# An antibody Fv against a PepSY-type domain, mutation by mutation

The starting design was an antibody Fv seated against a peptidase propeptide and YPEB domain-containing protein from Alphaproteobacteria. Every structure and binding change described here was computed, not measured in the lab.

Target sequence: MKHLILAAPFVLLVATPALADDRPPTPDERVRIEAALRGEGYTSWGSIELDDNRVWEVDDAIDDEGKEWDLELDTQSLAISKKDD

Starting design: VH: EVQLVQSGAEVKKPGASVKVSCKASGYTFTSGYIHWVRQAPGQGLEWIGGIKPKNGKTKYRQKFQGRVTMTADTSTSTVYMELSSLRSEDTAVYYCARRYLLRRPGGVTKFIGVWGQGTLVTVSS VL: DVQVTQSPSSLSASVGDRVTITCRSSQSLLSGYGSNSLSWYLHKPGKAPQLLIYEASTRASGVPDRFSGSGSGTDFTLTISSLQPEDFATYYCMQQYEIPLTFGQGTKVEIK

Modelled complex:
Amino acid sequence: MKHLILAAPFVLLVATPALADDRPPTPDERVRIEAALRGEGYTSWGSIELDDNRVWEVDDAIDDEGKEWDLELDTQSLAISKKDD
Amino acid sequence: EVQLVQSGAEVKKPGASVKVSCKASGYTFTSGYIHWVRQAPGQGLEWIGGIKPKNGKTKYRQKFQGRVTMTADTSTSTVYMELSSLRSEDTAVYYCARRYLLRRPGGVTKFIGVWGQGTLVTVSS
Amino acid sequence: DVQVTQSPSSLSASVGDRVTITCRSSQSLLSGYGSNSLSWYLHKPGKAPQLLIYEASTRASGVPDRFSGSGSGTDFTLTISSLQPEDFATYYCMQQYEIPLTFGQGTKVEIK
């Protein structure tokens, strides 16, 4: 006659997968992404990562006027979907 | 003149946390990452991760994921790296570093060329 | 992850010697905009790392011309044409082609 009903454990949903889910492009993906960046007039860029299978994140892309941007590219079309300075 | 000035040396016990600061002076924060790199005794340089101070975006080396947190306070031009659940192998000198942009005709060149002085963290029982 | 491997791990040399250190990458570091994302650093105990060379071959400001970098793709070389007393240090290559950033294991240059 011992009812040790433990309070339901507080299940902490570990929600820091964003960086764990990021990956670099494959060689084939990188060729296509870099061609798209050159076609848009960018002259250099930093890292390229797939963000949670949603978009390509391109850090520190430099346009033909020398201005620096962070870009998001659509995974299918490679069109620039977001552009932050 | 751009400088990165880090907080002083720390001695910690296993299982504790340490928070190292890195204050930028001589300019406002750029849009690029502030990187954290460490060197354990007798070992090479190891990248831990980085933070973009302007938007708080972080990237961590996988081995530190879940134990490292980087934050920024743009009002004081300071970034922080906190490492938790410390182990003896975390004994190291910890450096912050940032990129430098060289703008010139024909493009922009980027490289990591500005480093803090380093912070010794000693983890011992 | 991109690995970079230095050779040799250490060497002994005299003042005035020509020193060559190599860095080999597990994949090409040549970006789609024509630059190699490879840097060389000098590191002395108790000091911050000092940038010597960026983009494989460009000397950083204030770095003496006895330091030169060469190579492209996967194979890179740092050359010190005439070693000086202040050049005894550990040298690192680093790639920033992709995250995580990675360093070579270091090359210690010691007095013979």
């Amino acid at each position: 006659m011992k009812h040790l009903i433990l309070a339901a454990p507080f299940v902490l949903l570990v929600a820091t997968p964003a960086l764990a889910d990021d990956r670099p492009p494959t060689p084939d993906e990188r060729v296509r992404i870099e061609a798209a960046l050159r076609g848009e007039g960018y002259t250099s860029w930093g890292s390229i990562e797939l963000d949670d299978n949603r978009v390509w994140e391109v850090d520190d892309a430099i346009d033909d006027e020398g201005k620096e941007w962070d870009l998001e590219l659509d995974t299918q079309s490679l069109a620039i979907s977001k552009k932050d300075d | 003149e751009v400088q990165l000035v880090q907080s002083g040396a720390e001695v910690k016990k296993p299982g504790a946390s340490v928070k190292v600061s890195c204050k930028a002076s001589g300019y406002t924060f750029t849009s690029g990452y502030i990187h954290w790199v460490r060197q354990a005794p007798g070992q090479g340089l190891e990248w831990i991760g980085g933070i973009k101070p302007k938007n708080g975006k972080t990237k961590y080396r996988q081995k530190f994921q879940g134990r490292v947190t980087m934050t920024a306070d743009t009002s004081t031009s300071t970034v922080y790296m906190e490492l938790s659940s410390l182990r003896s192998e975390d004994t190291a000198v910890y450096y912050c570093a940032r990129r430098y942009l060289l703008r010139r005709p024909g493009g922009v060149t980027k490289f990591i060329g500005v480093w803090g002085q380093g912070t010794l963290v000693t983890v011992s029982s | 992850d991109v690995q970079v491997t230095q050779s040799p791990s250490s060497l002994s040399a005299s003042v005035g010697d020509r020193v060559t250190i190599t860095c080999r990458s597990s994949q090409s570091l040549l970006s789609g905009y024509g630059s190699n994302s490879l840097s060389w650093y000098l590191h002395k105990p108790g000091k911050a790392p000092q940038l010597l060379i960026y983009e494989a071959s460009t000397r950083a400001s204030g770095v003496p011309d006895r330091f030169s970098g060469s190579g492209s793709g996967t194979d890179f070389t740092l050359t010190i044409s005439s070693l000086q007393p202040e050049d005894f240090a550990t040298y690192y290559c680093m790639q920033q082609y992709e995250i995580p950033l990675t360093f070579g294991q270091g090359t210690k240059v010691e007095i013979k």

Numbering runs sequentially along each chain, and binder residues are marked VH or VL.

VH faced a strongly acidic surface. VH Lys52 formed salt bridges with target Asp59, Asp60 and Asp70, and VH Arg99 with target Asp60 and Glu68, while VH Lys57 and Lys59 also paired with carboxylates. VL Tyr33 lay against target Thr43, Ser44 and Trp45, and the backbone of VL Gly32 hydrogen-bonded to Glu34 and Arg38 on the target's helix. Each candidate was compared with the working design, the best one up to that point.

## The acidic patch and the VL loops

After VH Lys110Met, VL Gly32Ser and VL Glu98Gln, the binder was predicted to bind more loosely. The methionine rested against target Trp45 but could not keep the lysine's hydrogen bond to the target Asp60 backbone. The serine still reached target Glu34 and Arg38. Target Arg30, however, lost its salt bridge with VL Glu98 and its hydrogen bond with VL Tyr97. The missing polar contacts may explain the decline, though no single mutation could be blamed.

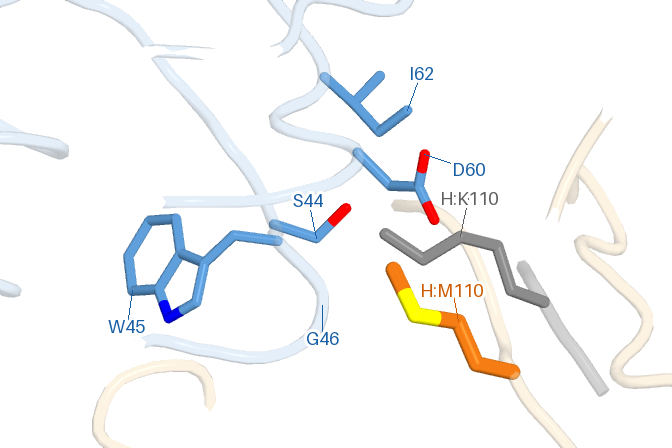
VH Lys110Met, with the old side chain in gray, the new one in orange and target residues, including Trp45 and Asp60, in blue. Each close-up shows one of several predicted models, with close polar atoms joined by dashes; the discussion ignores those that don't recur across predictions.

All told, the VH Lys52Leu variant was modelled as binding far more weakly, and it could not be placed reliably on the target. The lysine had sat among target Asp59, Asp60 and Asp70. Leucine has neither a charge nor a side-chain hydrogen-bond donor, so it probably left this carboxylate cluster without an important partner.

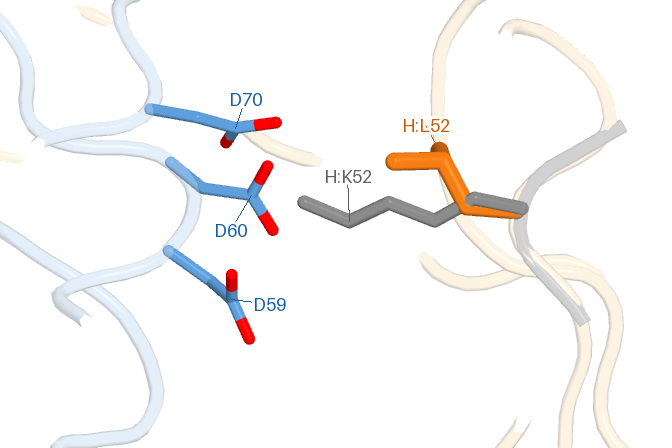
VH Lys52Leu laid onto the earlier design's pose, beside target Asp59, Asp60 and Asp70.

For the VL Tyr33Trp variant, predicted binding strength shrank sharply, and the pose became uncertain. The tyrosine had fitted along target Thr43 to Trp45 and hydrogen-bonded to the Trp45 backbone. Tryptophan is also aromatic, but it is larger and lacks the hydroxyl, which suggests that this site depends on tyrosine's particular shape or bonding geometry.

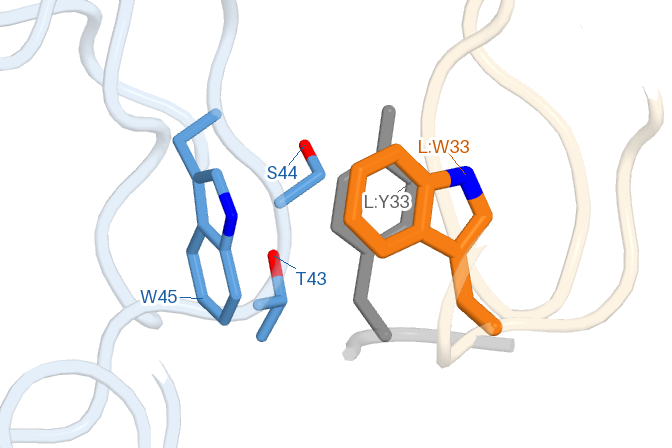
VL Tyr33Trp beside target Thr43, Ser44 and Trp45.

After VH Arg99Glu, VL Gly32Asn and VL Glu98Asp, the binder was expected to bind much more loosely. With no dependable pose, only the old contacts offered clues. A negative charge replaced the arginine facing target Asp60 and Glu68, inviting repulsion. The asparagine added bulk beside the target helix, and the aspartate shortened the reach toward target Arg30. Any of these could have contributed.

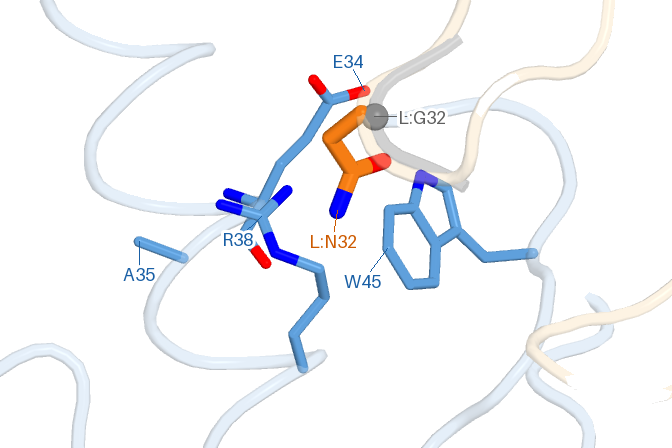
VL Gly32Asn superimposed on the earlier design's pose, near target Glu34, Arg38 and Trp45.

## CDR-H3 and the surrounding loops

Taken together, VH Leu102Glu, VH Val108Tyr, VL Tyr97Leu and VL Ile99Asn gave stronger predicted binding, and this candidate became the working design. The pose shifted. Where VH Val108 had touched target Ile62, the tyrosine also covered target Glu65 and Gly66, and its backbone hydrogen-bonded to target Thr43 and Ser44. VL Asn99 turned a glancing contact with target Ser47 into packing and a backbone hydrogen bond. VL Leu97 gave up the tyrosine's hold on target Arg30, and VH position 102 had no steady contact before or after.

Elsewhere, VH Lys59 gained a salt bridge to target Glu57, while VH Lys52 lost those to target Asp59 and Asp60. The new contacts apparently outweighed the losses, but the gain belonged to the mutations as a group.

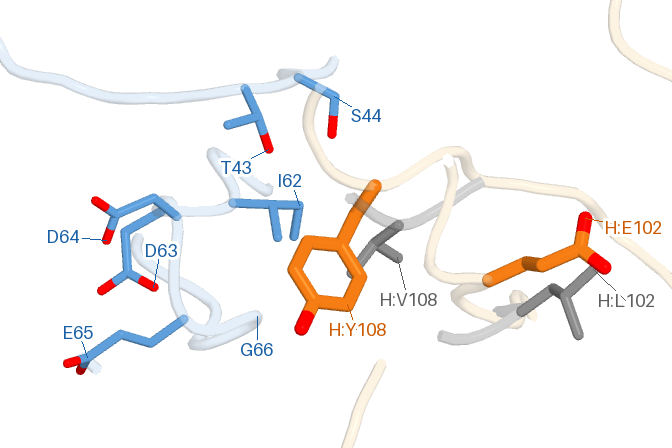
VH Val108Tyr and VH Leu102Glu with target Thr43, Ser44 and Ile62 through Gly66.

For the VH Tyr108Trp variant, computed binding strength stayed about level, so the tyrosine remained. Tryptophan kept the same contacts, and it also packed against target Asp64 and hydrogen-bonded to that residue's backbone. There seemed to be room for a larger ring here, but little reward for it.

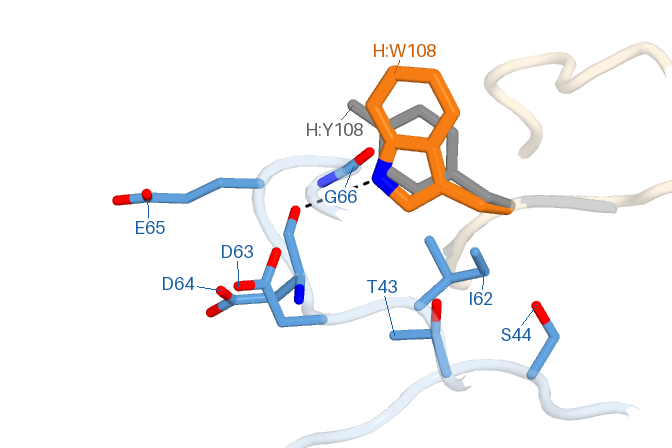
VH Tyr108Trp with target Thr43, Ser44 and Ile62 through Gly66.

After VH Tyr33Arg, the binder was predicted to bind much as before, and the mutation was not kept. The tyrosine had touched target Asp60 and hydrogen-bonded to target Asp70. Arginine formed salt bridges with both, and with target Asp59. Meanwhile, hydrogen bonds from VH Ser31 and Gly32 to target Glu68 disappeared, as did that from VH Tyr108 to target Thr43, perhaps cancelling the benefit.

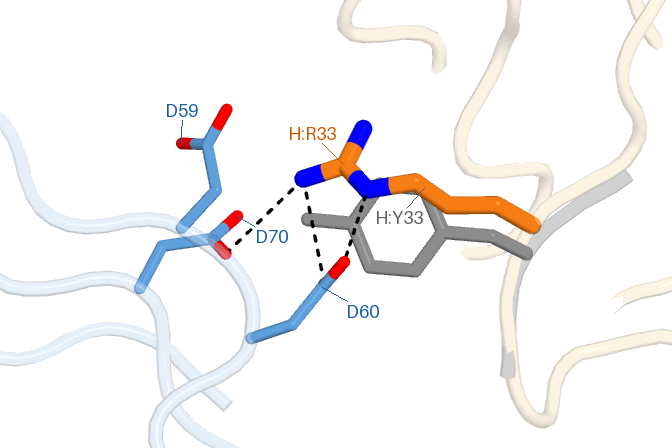
VH Tyr33Arg beside target Asp59, Asp60 and Asp70.

Overall, the VL Ser31Tyr variant was modelled as binding more weakly. The serine had only grazed target Glu34, whereas the new ring settled on target Ser44 and Trp45. VL Tyr33 lost its packing on those same residues, along with its hydrogen bond to the target backbone. The new tyrosine appears to have displaced a better-placed neighbour.

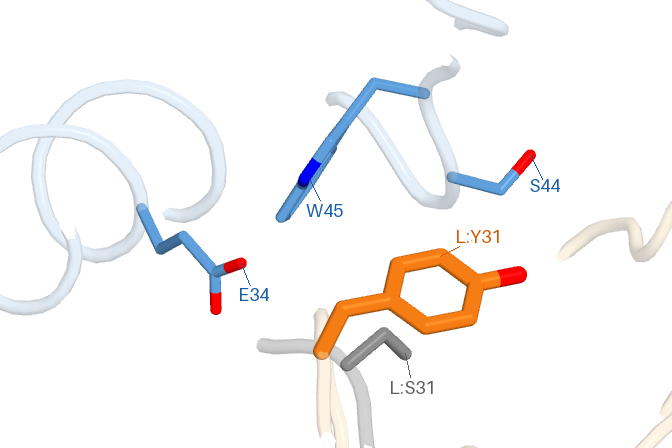
VL Ser31Tyr near target Glu34, Ser44 and Trp45.

For the VH Arg99Lys variant, predicted binding strength grew, and the mutation joined the working design. The local contacts did not explain this, since arginine had formed salt bridges with target Asp60 and Glu68 and lysine scarcely reached Asp60. The benefit may have come from rearrangement nearby. VH Lys110 exchanged a hydrogen bond to the target Trp45 backbone for a salt bridge with target Glu68, and VH Arg104 gained a hydrogen bond to the target Thr43 backbone.

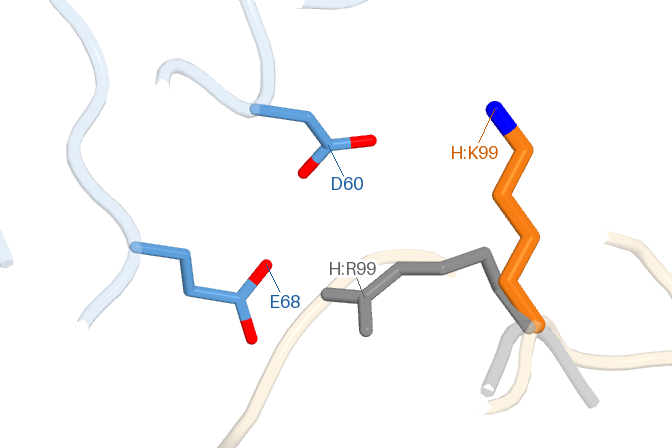
VH Arg99Lys beside target Asp60 and Glu68.

After VH Lys52Asn, VH Tyr108Phe, VL Gly32Gln and VL Leu97Tyr, the binder was expected to bind far more loosely, with no trustworthy pose. The asparagine removed the charge paired with target Asp70, echoing the earlier leucine, and the glutamine put a long side chain where glycine had approached the target helix. These seem likelier causes than losing a hydroxyl at VH 108 or restoring the starting tyrosine at VL 97, but the effects were not separated.

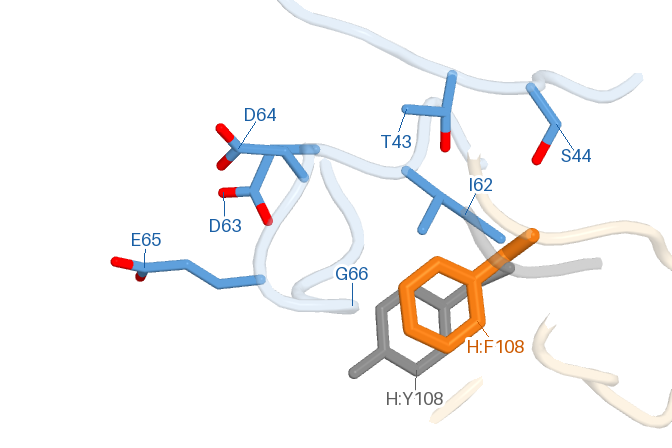
VH Tyr108Phe with target Thr43, Ser44 and Ile62 through Gly66.

All told, the variant with VH Tyr108Arg, VL Gly32Ala and VL Tyr33His had much weaker computed binding, and its placement was unresolved. It removed the ring lying over target Ile62, added a methyl group near target Glu34 and Arg38, and shortened the aromatic side chain that had reached the target Trp45 backbone. Several contact points may have been disturbed at once.

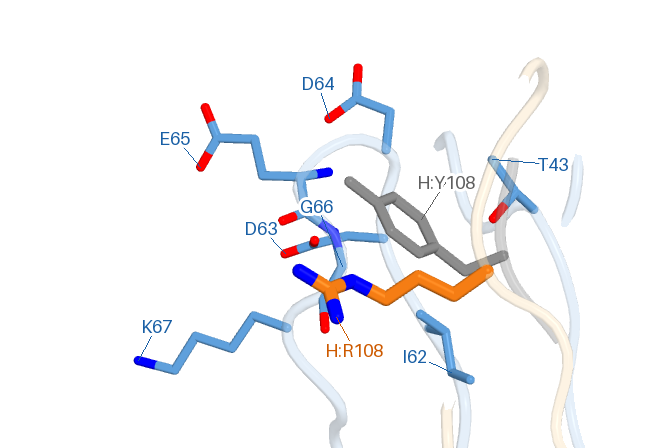
VH Tyr108Arg laid onto the earlier design's pose, near target Thr43 and Ile62 through Lys67.

## Between target Trp45 and Asp60

For the variant with VH Tyr33His, Tyr108Val and Lys110Arg, predicted binding strength grew, making it the working design. The pose shifted again. VH Lys110 had paired with target Asp60 and Glu68. The arginine instead lay along target Ser44, Trp45 and Gly46, hydrogen-bonding to Ser44 and to the backbones of Trp45 and Asp60. Its flat guanidinium group can donate hydrogen bonds in several directions, which plausibly suits this gap.

VH His33 hydrogen-bonded to target Asp59, where tyrosine had only packed, and VH Lys52 regained its salt bridges to target Asp59 and Asp60. VH position 108, back to its starting valine, kept only its contact with target Ile62. How the gain divided among the mutations was unknown.

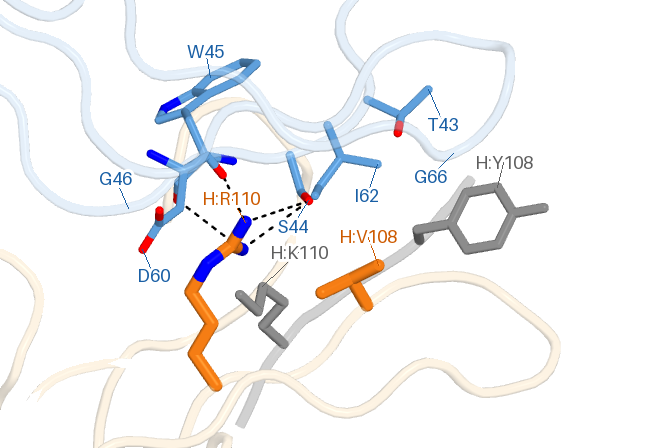
VH Lys110Arg and VH Tyr108Val with target Thr43 through Gly46, Asp60 and Ile62.

After VH His33Lys, the binder was predicted to bind more loosely. Lysine replaced the hydrogen bond to target Asp59 with salt bridges to target Asp59 and Asp60, but VH Lys52 lost its own bridge to Asp59. The lysines may have competed for the same carboxylate. As with the earlier arginine, extra positive charge at this position brought no advantage.

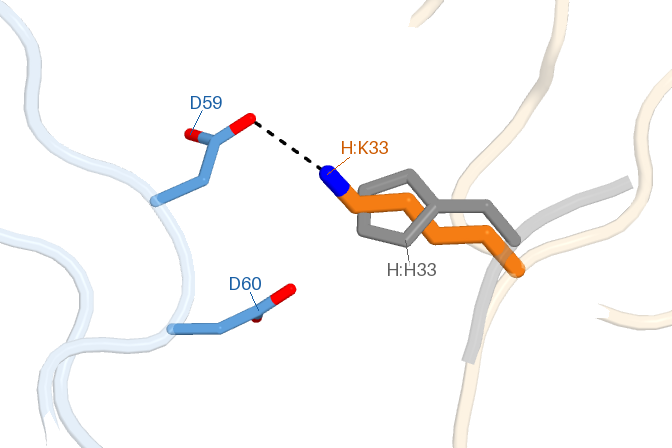
VH His33Lys beside target Asp59 and Asp60.

On balance, the VH Arg110Trp variant was modelled as binding far more weakly. Tryptophan leaned on target Asp60 and Glu68 and reproduced none of the arginine's hydrogen bonds. VH His33 and Lys52 also lost their bonds to target Asp59. Because this mutation came alone, it gave the clearest sign that the arginine mattered, possibly also by holding its neighbours in register.

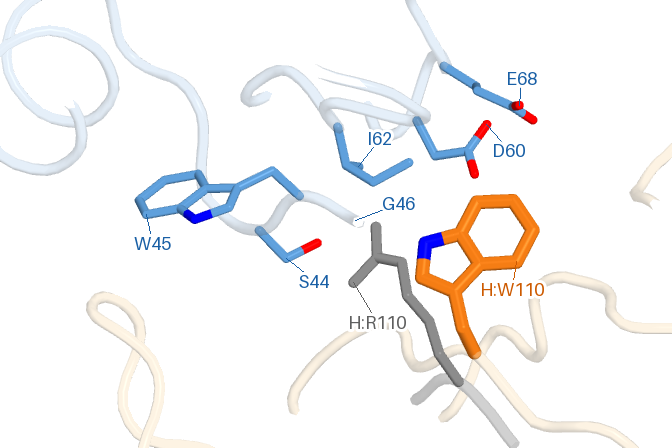
VH Arg110Trp with target Ser44 through Gly46, Asp60 and Glu68.

For the variant with VH His33Tyr, VH Lys54Arg, VH Arg110Met and VL Leu97Glu, computed binding strength fell steeply. The methionine merely touched target Asp60, and the tyrosine packed against target Asp59 without histidine's hydrogen bond. VH Arg54 kept the lysine's bond to the target Asp85 backbone and added a salt bridge. VL Glu97 replaced packing on target Arg30 with a salt bridge, but sat near the like charge of target Glu34. The new ion pairs apparently could not offset that repulsion and the lost hydrogen bonds.

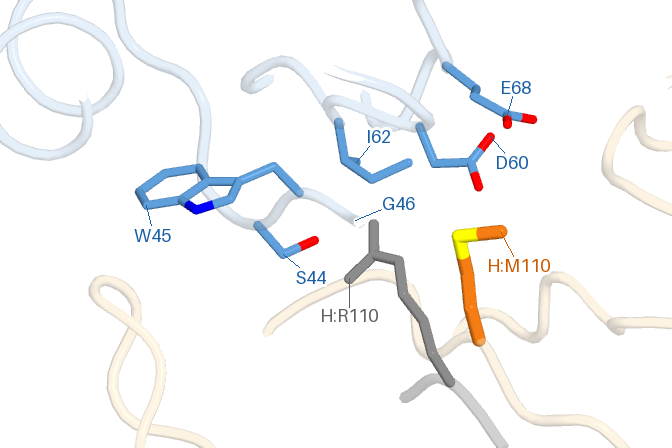
VH Arg110Met with target Ser44 through Gly46, Asp60 and Glu68.

After VH Leu101Arg, VH Arg110Asn, VL Tyr33Leu and VL Glu98Asp, the binder was expected to bind much more loosely, and no reliable pose emerged. VH Leu101 had barely met the target, while VL Glu98 had paired with target Arg30. The larger cost may have come from replacing VH Arg110 and VL Tyr33 together, as both had gripped the target Trp45 backbone.

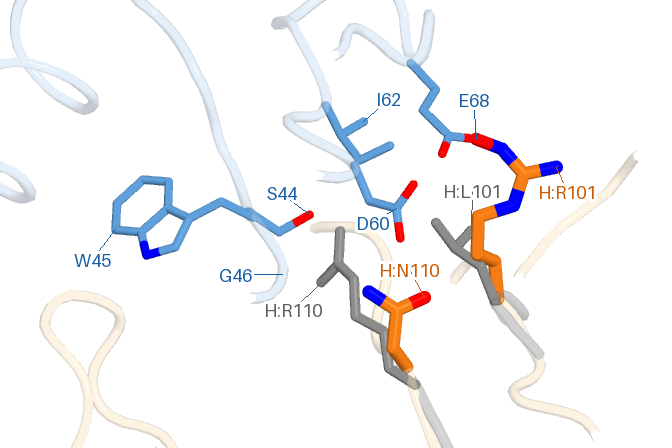
VH Arg110Asn and VH Leu101Arg near target Trp45, Asp60, Ile62 and Glu68.

Taken together, VH His33Tyr, VH Ile34Thr, VH Arg110Met and VL Ser31Tyr gave far weaker predicted binding and an uncertain pose. VH Ile34 had made no steady target contact. The other mutations removed the side chains bonded to target Asp59 and to the target Trp45 and Asp60 backbones, and brought back the ring that had seemed to crowd VL Tyr33. Those liabilities may have added up.

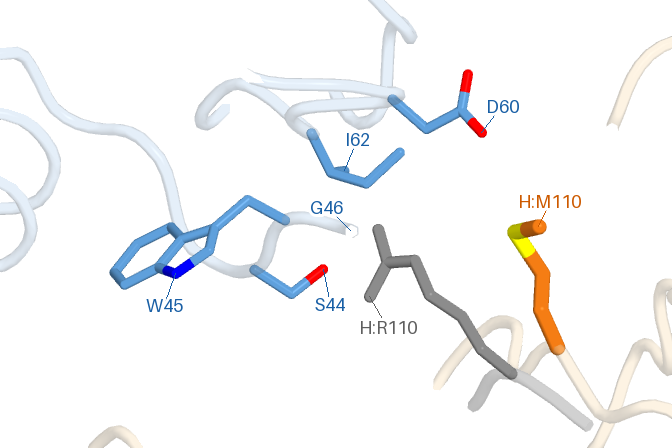
VH Arg110Met superimposed on the earlier design's pose, near target Ser44 through Gly46, Asp60 and Ile62.

For the variant with VH Arg110Asn, VL Tyr33Phe and VL Leu97Glu, modelled binding strength shrank greatly, and the binder could not be positioned with confidence. Asparagine was probably too short to span target Trp45 and Asp60. Phenylalanine lacked a hydroxyl to offer the target backbone, and glutamate again risked repelling target Glu34. Their separate costs could not be told apart.

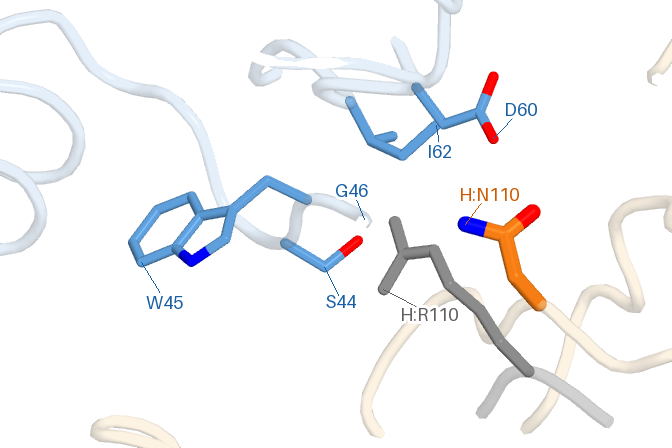
VH Arg110Asn with target Ser44 through Gly46, Asp60 and Ile62.

## The whole interface

The best design carried VH Tyr33His, Arg99Lys, Leu102Glu and Lys110Arg, together with VL Tyr97Leu and Ile99Asn. Its predicted binding was far better than the starting design's, and its interface was modelled with confidence.

Final design: VH: EVQLVQSGAEVKKPGASVKVSCKASGYTFTSGHIHWVRQAPGQGLEWIGGIKPKNGKTKYRQKFQGRVTMTADTSTSTVYMELSSLRSEDTAVYYCARKYLERRPGGVTRFIGVWGQGTLVTVSS VL: DVQVTQSPSSLSASVGDRVTITCRSSQSLLSGYGSNSLSWYLHKPGKAPQLLIYEASTRASGVPDRFSGSGSGTDFTLTISSLQPEDFATYYCMQQLENPLTFGQGTKVEIK

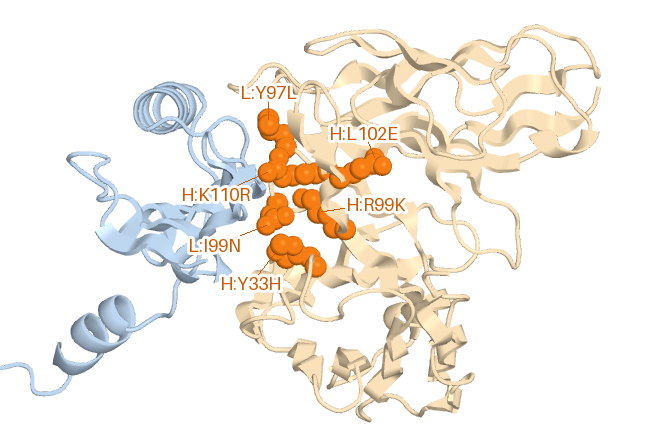
The whole final complex, with the target in pale blue, the binder in pale orange and side chains that differ from the start as orange spheres.

The predictions favor a binder that meets the target's acidic strands with well-placed positive charge and also grips the backbone around target Trp45. Single mutations pointed most clearly to lysine at VH 52, among target Asp59, Asp60 and Asp70; arginine at VH 110, spanning target Trp45 and Asp60; and tyrosine at VL 33, along target Thr43 to Trp45. In supporting roles, histidine was preferred to lysine at VH 33, and lysine to arginine at VH 99.

Glycine at VL 32 and glutamate at VL 98 held the target helix and look worth keeping, though they were only changed alongside other mutations. VH Lys57 and Lys59 supplied further salt bridges and were never varied. VH 108 seemed more permissive, with valine, tyrosine and tryptophan each able to rest on target Ile62.

The predictions argue against hydrophobic replacements for VH Lys52 or Arg110, a bulky ring at VL 31 and, less certainly, acidic residues facing target carboxylates. They also caution against adding a contact at a neighbour's expense, because even on this acidic surface a new salt bridge did not reliably improve computed binding.